# An antibody Fv against a Bacteroidota DUF3343 protein

A tryptophan, the only one in the sequence, sits between two tyrosines in a loop of this target, a DUF3343 domain-containing protein from Bacteroidota. The sequence used may be just one domain of that protein, and the binder was an antibody Fv of 234 residues.

Target sequence: MEERRVFLFRNIHNVIQGEKAILEKGYWYQIIPVPSNISSECGMCIHIKENDYKFVKHLLETKGIAHSIEII

Starting design: VH: QVQLVQSGAEVKKPGSSVKVSCRASGGSSSNYRYSWVRQAPGQGLEWMGGILPIYDVTHYAQKFQGRVTITADASTSTAYMELSSLRSEDTAVYYCARNPDPFSFLYSGNDRFLYYWGQGTLVTVSS VL: AIRMTQSPSSVSASVGDRVTITCRASQSIFSYLAWYQQKPGKAPKLLIYSASSLESGVPSRFSGSGSGTDFTLTISSLQPEDFATYYCQQYYNVVLTFGPGTKVDIK

A model of the two together, with the target as the first chain:
Amino acid sequence: MEERRVFLFRNIHNVIQGEKAILEKGYWYQIIPVPSNISSECGMCIHIKENDYKFVKHLLETKGIAHSIEII
Amino acid sequence: QVQLVQSGAEVKKPGSSVKVSCRASGGSSSNYRYSWVRQAPGQGLEWMGGILPIYDVTHYAQKFQGRVTITADASTSTAYMELSSLRSEDTAVYYCARNPDPFSFLYSGNDRFLYYWGQGTLVTVSS
Amino acid sequence: AIRMTQSPSSVSASVGDRVTITCRASQSIFSYLAWYQQKPGKAPKLLIYSASSLESGVPSRFSGSGSGTDFTLTISSLQPEDFATYYCQQYYNVVLTFGPGTKVDIK
Repeated sequence: MEERRVFLFRNIHNVIQGEKAILEKGYWYQIIPVPSNISSECGMCIHIKENDYKFVKHLLETKGIAHSIEII
Repeated sequence: QVQLVQSGAEVKKPGSSVKVSCRASGGSSSNYRYSWVRQAPGQGLEWMGGILPIYDVTHYAQKFQGRVTITADASTSTAYMELSSLRSEDTAVYYCARNPDPFSFLYSGNDRFLYYWGQGTLVTVSS
Repeated sequence: AIRMTQSPSSVSASVGDRVTITCRASQSIFSYLAWYQQKPGKAPKLLIYSASSLESGVPSRFSGSGSGTDFTLTISSLQPEDFATYYCQQYYNVVLTFGPGTKVDIK
């Protein structure tokens, strides 16, 4: 089973803010449903390539976009 | 079924600008990225840039940076491409194209392939 | 920008021949590759997405394979209506790039 690095958000508004920031920088991403075994306030998360996730983490921190990170 | 309808052919002089429009009809959402692709006579396809109207996010191919401006009006489902400082080598057919419909109102960034294509707009640059 | 190359630049083939076109990316694009067919005077038409997924309505004689940097479009039995130019295109990056095209001529 291949592990996927995902960013979790509190609500859809934060997912939209995250997507916009990630897209502006041109990172690969995929918006996917949060798996049922993960407790989350929002049902959608953003899958980022493992090689990119630390840069995306820094990007979101710089823009003040609240998030958490999981491996699924 | 989505249709992309572009404005008509244009003849331009060197040094001028051209603005081509692309109106989408038949869709249910404005969560789409519009791309502009050109093709000079006898040549291949060349991506110029694109815009995701809901976020007003643009990206341009480096070759066209500074000469191309891509805009959109999400309320009318219309995208625009303006190319300035025209030269004879800008003679080409200009296509608008769009990604497939997303499964939700959120933009799905993985499906950037060009599913819907406009009919093309011939721009001829001659003195 | 991710550079895309195609081989051959052109091919002449007979009806019924197997035609293979290759596409190479300058860096891994995983499977984010599309193939398009373009006939003279017409807009391009999507044939394949995700490297190997055949678009609805496209004849089964078309197939795609590959991942990473090396990709192949195959026409298993060339038909007269397959006279066209074929382009690969990466969509891994937000800045899209096309291959230079492969012209397929029917003898």

All structures and outcomes here came from computational modelling, and none was tested experimentally. Residues are numbered sequentially along each chain rather than by an antibody scheme. Each step mutated the working design, meaning the best one so far, and was compared with it.

## Step 1: light-chain F30->Y

Light-chain F30, in CDR-L1, was changed to tyrosine. Its original contacts were unknown, because the starting design could not be placed reliably on the target.

The variant was superior by the score and became the working design. Y30 lay against K49, in a target loop. An aromatic ring suits the long hydrocarbon stem of lysine, and the hydroxyl may suit a partly exposed position, although the contacts did not show why it mattered.

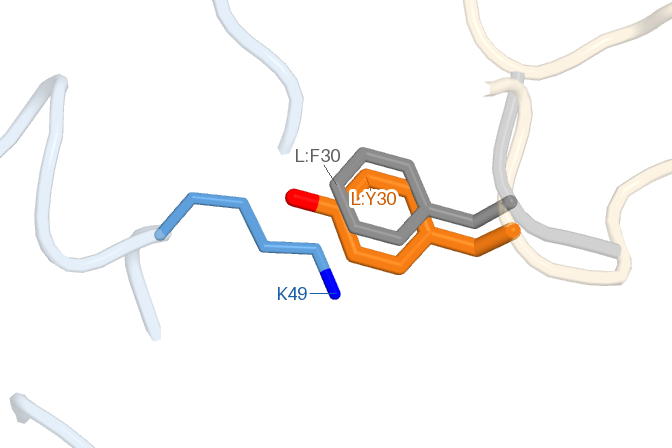
Light-chain F30->Y beside target K49, with the old side chain in gray, the new one in orange and the target in blue. Throughout, dashed lines are the polar contacts of just the one model drawn; only those that persist from model to model count as bonds in the text.

## Step 2: light-chain Y30->L

Leucine replaced light-chain Y30, the ring resting on target K49.

The mutation was predicted to be strongly deleterious, and Y30 stayed. The model could no longer settle on a binding position, which suggested that a hydrophobic side chain alone was insufficient here.

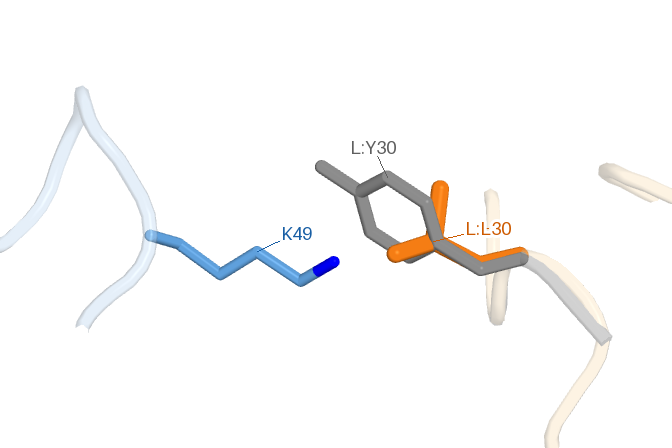
Light-chain Y30->L and target K49, with the variant superimposed on the earlier design's pose.

## Step 3: light-chain Y30->T

The same tyrosine, with its contact to target K49, was exchanged for threonine.

This variant was far inferior by the score and was dropped. Its placement was also uncertain. Threonine keeps a hydroxyl but holds it near the backbone, so the position probably needed the reach and flat face of tyrosine too.

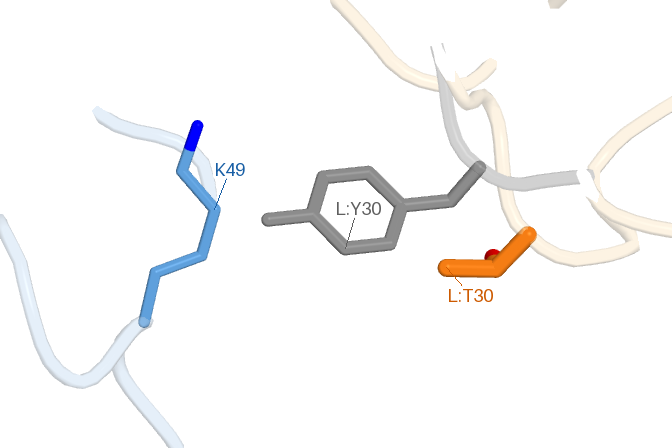
Light-chain Y30->T next to target K49.

## Step 4: heavy-chain L52->F and L106->R

Heavy-chain L52 in CDR-H2, which grazed L23 on a target helix, became phenylalanine. Heavy-chain L106 in CDR-H3, only lightly touching I31 on a target strand, became arginine.

The modelled interface deteriorated, and neither mutation was kept. F52 made fuller contact with target L23, but R106 found no stable partner. Heavy-chain Y55 traded target I16 for L23, and heavy-chain R112 gained a hydrogen bond to target Y29. A charge may have been unwelcome near the nonpolar I31, or the ring too bulky at 52; the pair did not separate these explanations.

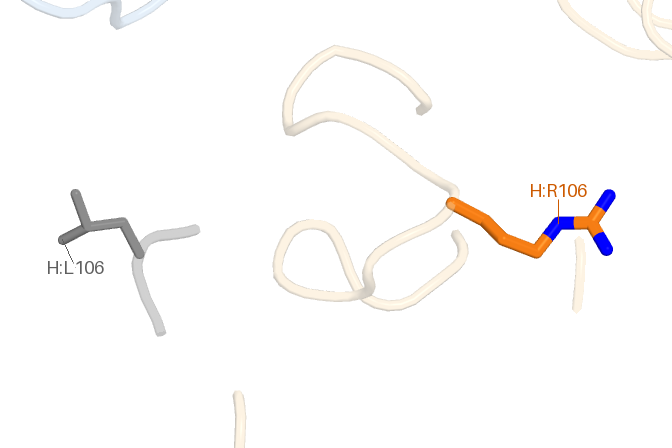
Heavy-chain L106->R, with the old binder superimposed on the new pose and no target residue near enough to draw.

## Step 5: heavy-chain L52->V and V57->I

Two CDR-H2 residues changed: heavy-chain L52, at the fringe of target L23, and heavy-chain V57, which rested on target L23 and E24.

The modelled interface improved greatly, and both mutations entered the working design. V52 sat against target L23, while I57 kept the old contacts and extended to target K20. Heavy-chain Y55 also reached L23, and the backbone of heavy-chain S108 formed a hydrogen bond to target E19. Shortening one side chain and lengthening the other probably fitted the loop more closely to the helix, though this step could not divide the credit.

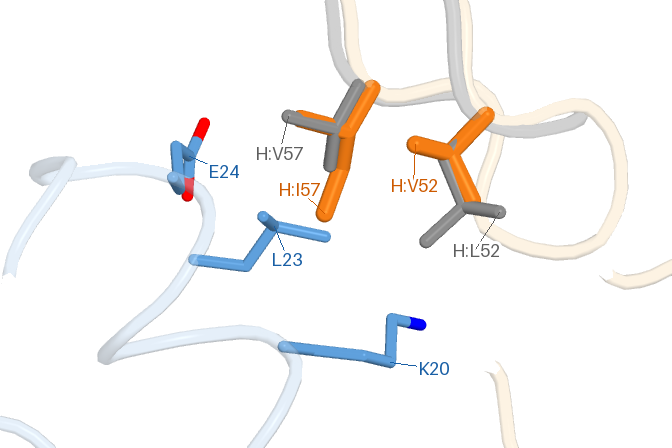
Heavy-chain L52->V and V57->I against target K20, L23 and E24.

## Step 6: heavy-chain N110->G and light-chain V94->I

Glycine replaced heavy-chain N110 in CDR-H3, which lay on target Q30. Isoleucine replaced light-chain V94 in CDR-L3, which lay on target G26.

The pair was predicted to be beneficial and was carried forward. I94 stayed on target G26. Heavy-chain G110 and S108 made backbone-to-backbone hydrogen bonds with target Y29 and I31, respectively. Heavy-chain R112 bonded to the backbone of target Y27, and heavy-chain F103 reached target P33. Removing a side chain may have let CDR-H3 line up along the target strand, but the light-chain mutation could also have contributed.

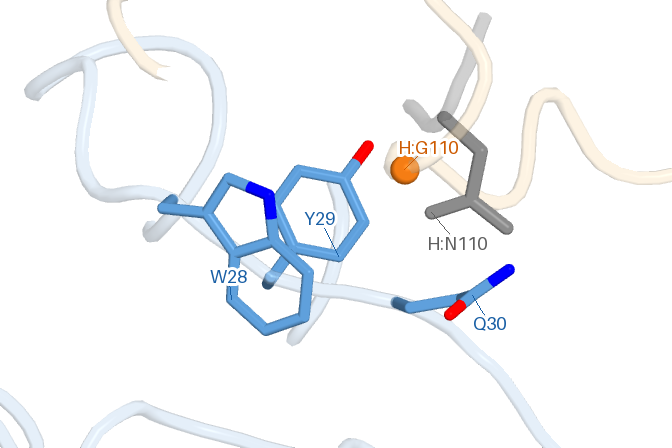
Heavy-chain N110->G beside target W28, Y29 and Q30.

## Step 7: light-chain Y32->L

Light-chain Y32 in CDR-L1 touched target W28 and K49 and was hydrogen-bonded to the lysine. It was mutated to leucine.

The predicted effect was neutral, and the working design kept Y32. L32 still covered target W28 but lost K49. New hydrogen bonds ran from heavy-chain H59 to the target E24 backbone, from the heavy-chain G110 backbone to target W28, and from light-chain Y30 to the target N51 backbone. These may have offset the loss, with leucine supplying enough nonpolar surface for the tryptophan.

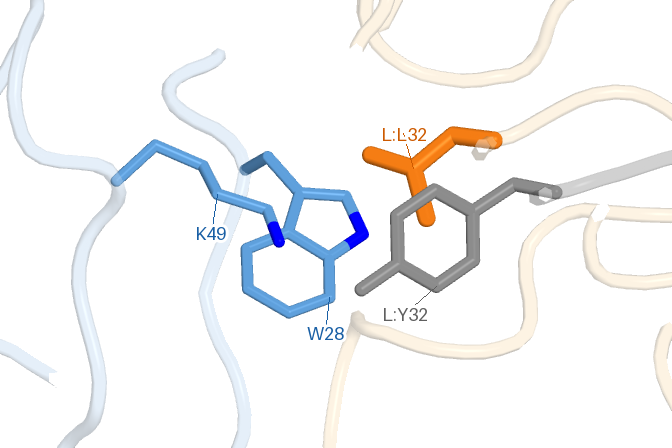
Light-chain Y32->L with target W28 and K49.

## Step 8: heavy-chain V52->L

Heavy-chain V52, in contact with target L23, was returned to the original leucine.

By the score the reversion was far inferior, so valine remained. L52 still met target L23, but heavy-chain F103 lost target P33. This single mutation showed that valine mattered in its own right in the working design. The longer leucine may have shifted the neighbouring loops, since the local contact alone did not explain so large a drop.

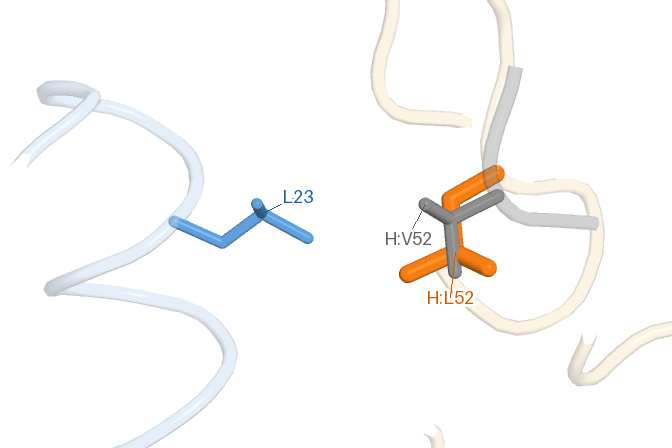
Heavy-chain V52->L at target L23.

## Step 9: heavy-chain I57->L and G109->T

Heavy-chain I57, spanning target K20, L23 and E24, became leucine. Heavy-chain G109 in CDR-H3, which skimmed target E19 and Y29, became threonine.

The modelled interface deteriorated sharply, and both mutations were discarded. L57 lost target K20, and T109 only brushed target Y29, Q30 and I31. Heavy-chain F103, F105 and L106 lost target P33, I12 and I16, respectively. Threonine may have displaced the hydrophobic tip of CDR-H3, although the altered branching at 57 could also have been responsible.

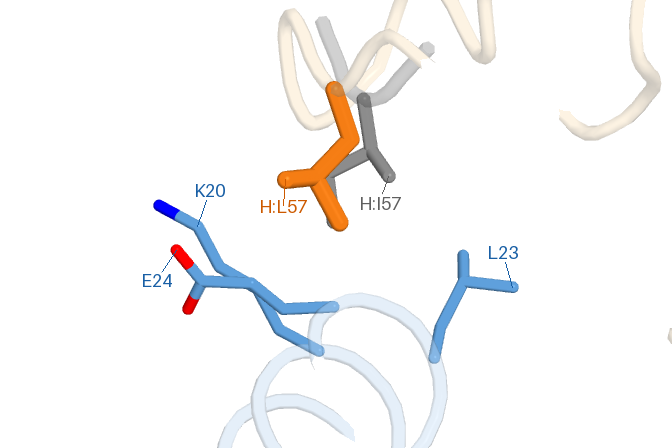
Heavy-chain I57->L facing target K20, L23 and E24.

## Step 10: heavy-chain Y55->Q

Heavy-chain Y55 in CDR-H2 lay across target I16, E19, K20 and L23 and hydrogen-bonded to E19. Glutamine took its place.

The prediction was strongly deleterious, and the tyrosine was retained. No dependable pose emerged. Glutamine can donate a hydrogen bond, but it presumably could not replace a broad ring covering successive turns of the helix.

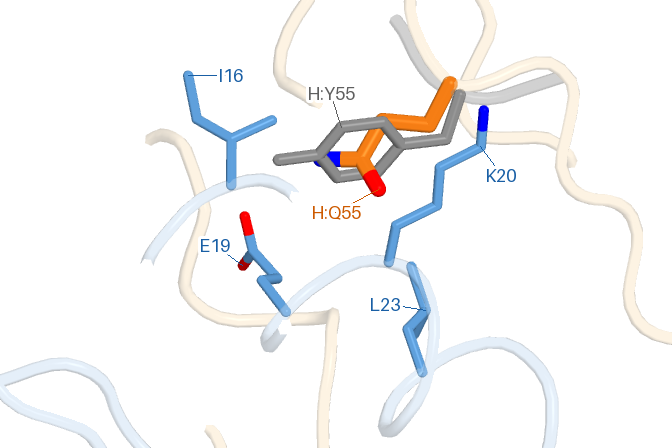
Heavy-chain Y55->Q with target I16, E19, K20 and L23, the variant overlaid on the earlier design's pose.

## Step 11: heavy-chain G110->L and light-chain Y30->L

Leucine was introduced at heavy-chain G110, whose backbone paired with that of target Y29, and at light-chain Y30, which rested on target K49.

The result was far inferior by the score and was set aside. L110 touched target Q30 but lost the backbone pairing, and L30 had no lasting target contact. The hydrogen bonds from heavy-chain R112 to target Y27 and from light-chain Y32 to target K49 also disappeared. Y30->L had been very damaging alone in step 2, so the cost of L110 remained uncertain.

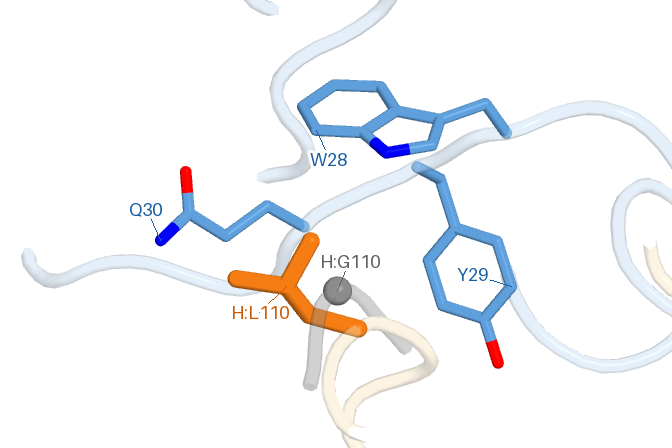
Heavy-chain G110->L near target W28, Y29 and Q30.

## Step 12: light-chain Y30->D

Aspartate replaced light-chain Y30, putting a negative charge where the ring had met target K49.

The modelled interface deteriorated greatly, leaving Y30 in place. D30 scarcely reached the lysine and formed no salt bridge. Light-chain Y32 lost its hydrogen bond to target K49, and light-chain Y92 lost target W28. The opposite charge apparently could not make up for a ring that may also have supported its aromatic neighbours.

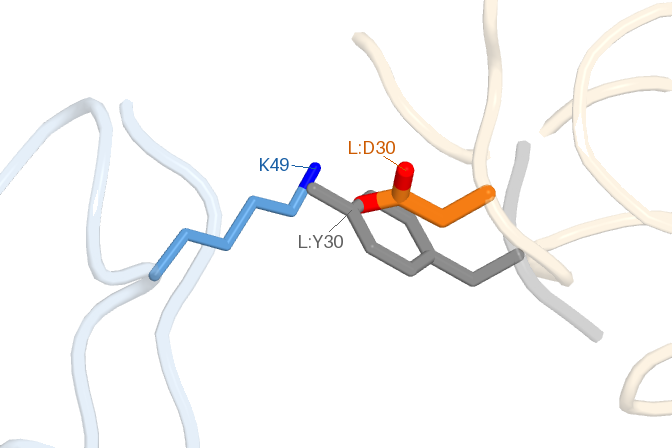
Light-chain Y30->D alongside target K49.

## Step 13: heavy-chain G110->Q and light-chain Y32->S

Heavy-chain G110, backbone-bonded to target Y29, became glutamine. Light-chain Y32, which contacted target W28 and K49, became serine.

Together they were predicted to be deleterious and were not adopted. Q110 preserved the backbone bond and touched target W28, so that bond did not strictly require glycine. S32 lost target K49 and only grazed W28. Heavy-chain F105 gained target V15 and I16, and heavy-chain H59 bonded to the target E24 backbone, but heavy-chain Y55, I57 and H59 lost side-chain contact with target I16, K20 and L23, respectively. Serine may have been too small to cover the tryptophan as leucine had, though neither mutation was tested alone.

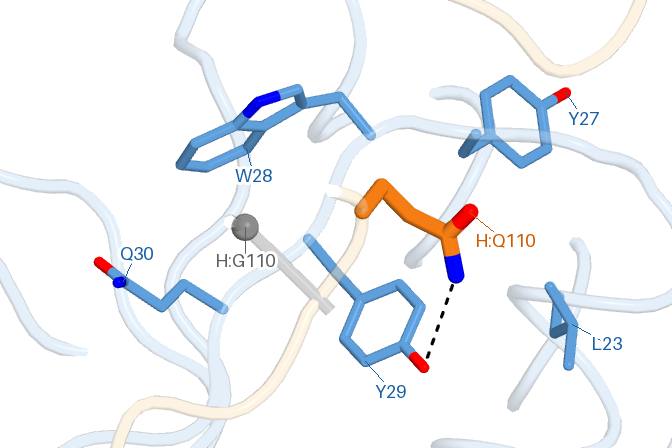
Heavy-chain G110->Q among target L23, Y27, W28, Y29 and Q30.

## Step 14: heavy-chain Y55->H

Histidine replaced heavy-chain Y55, which covered target I16, E19, K20 and L23 and hydrogen-bonded to E19.

The score rated this variant far inferior, and Y55 stayed. H55 kept the hydrogen bond and the other contacts except target I16, while heavy-chain S104 picked up target M44. As with glutamine, the likely shortcoming was a smaller, more polar side chain covering less of the helix. The bond to E19 was not enough by itself.

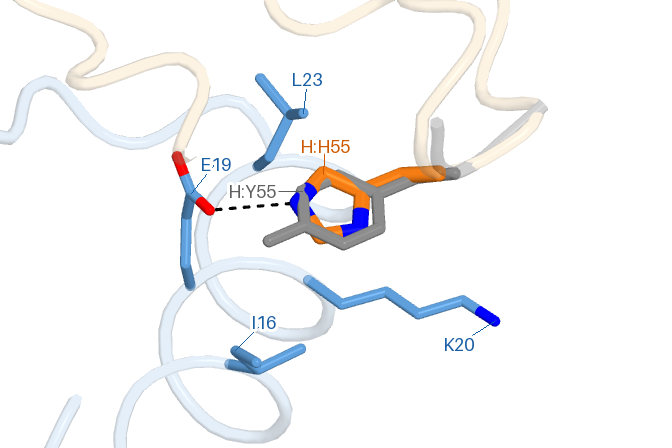
Heavy-chain Y55->H against target I16, E19, K20 and L23.

## Step 15: heavy-chain Y107->G and G110->K

In CDR-H3, heavy-chain Y107, which leaned on target L23, became glycine, and heavy-chain G110, paired with the target Y29 backbone, became lysine.

The modelled interface deteriorated, and the working design was unchanged. G107 made only slight contact with target I31, while K110 lay on target W28 and Q30 without the backbone bond. Heavy-chain F103 moved from target P33 to L23, heavy-chain L106 lost target I16, and heavy-chain S108 lost its bond to target E19. The loop seemed to have rearranged, perhaps to fill the space left by the tyrosine, but either mutation could have caused this.

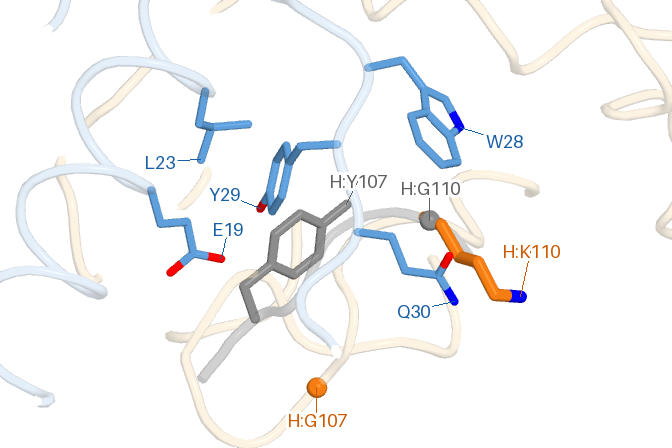
Heavy-chain Y107->G and G110->K with target E19, L23, W28, Y29 and Q30.

## The resulting design

The best design overall came from step 6. It carried heavy-chain L52->V, V57->I and N110->G with light-chain F30->Y and V94->I. It was far superior to the start by the score, and its interface was predicted with confidence.

Final design: VH: QVQLVQSGAEVKKPGSSVKVSCRASGGSSSNYRYSWVRQAPGQGLEWMGGIVPIYDITHYAQKFQGRVTITADASTSTAYMELSSLRSEDTAVYYCARNPDPFSFLYSGGDRFLYYWGQGTLVTVSS VL: AIRMTQSPSSVSASVGDRVTITCRASQSIYSYLAWYQQKPGKAPKLLIYSASSLESGVPSRFSGSGSGTDFTLTISSLQPEDFATYYCQQYYNIVLTFGPGTKVDIK

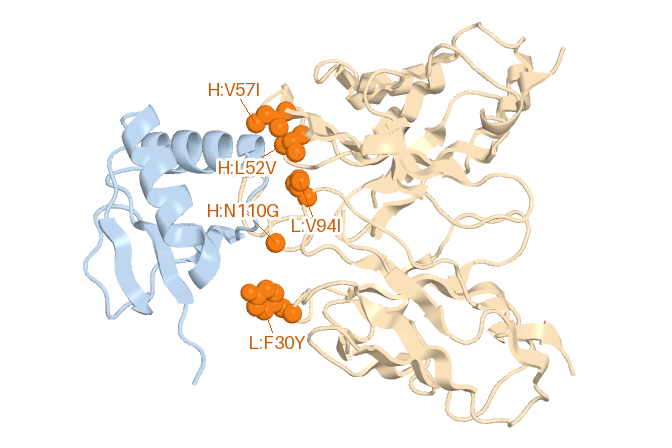
The whole final complex, with the target in pale blue, the binder in pale orange and side chains that differ from the start as orange spheres.

## What this target wants from a binder

On the target helix bearing I16, E19, K20, L23 and E24, the predictions favored closely fitted side chains. Heavy-chain V52, Y55, I57, H59 and Y107 all gathered around target L23. The clearest preferences were valine over leucine at 52 and tyrosine over glutamine or histidine at 55. Isoleucine at 57 was supported only by paired mutations.

The modelled CDR-H3 placed hydrophobic heavy-chain F103, F105 and L106 on the patch formed by target I12, I16, I31, I32, P33 and M44. It then ran along target I31 and Y29 through backbone hydrogen bonds from heavy-chain S108 and G110. The predictions favored glycine at heavy-chain 109 and 110 and disfavored arginine at 106, although that evidence also came from pairs.

Around target W28 and K49, the predictions favored light-chain Y30, accompanied by Y32 and Y92, with light-chain I94 on nearby target G26. Light-chain position 32 tolerated leucine, whereas phenylalanine, leucine, threonine and aspartate were all inferior at 30. The main thing to avoid, by these predictions, was trading the tyrosine at light-chain 30 or heavy-chain 55 for a smaller side chain, even one offering a hydrogen bond or a complementary charge.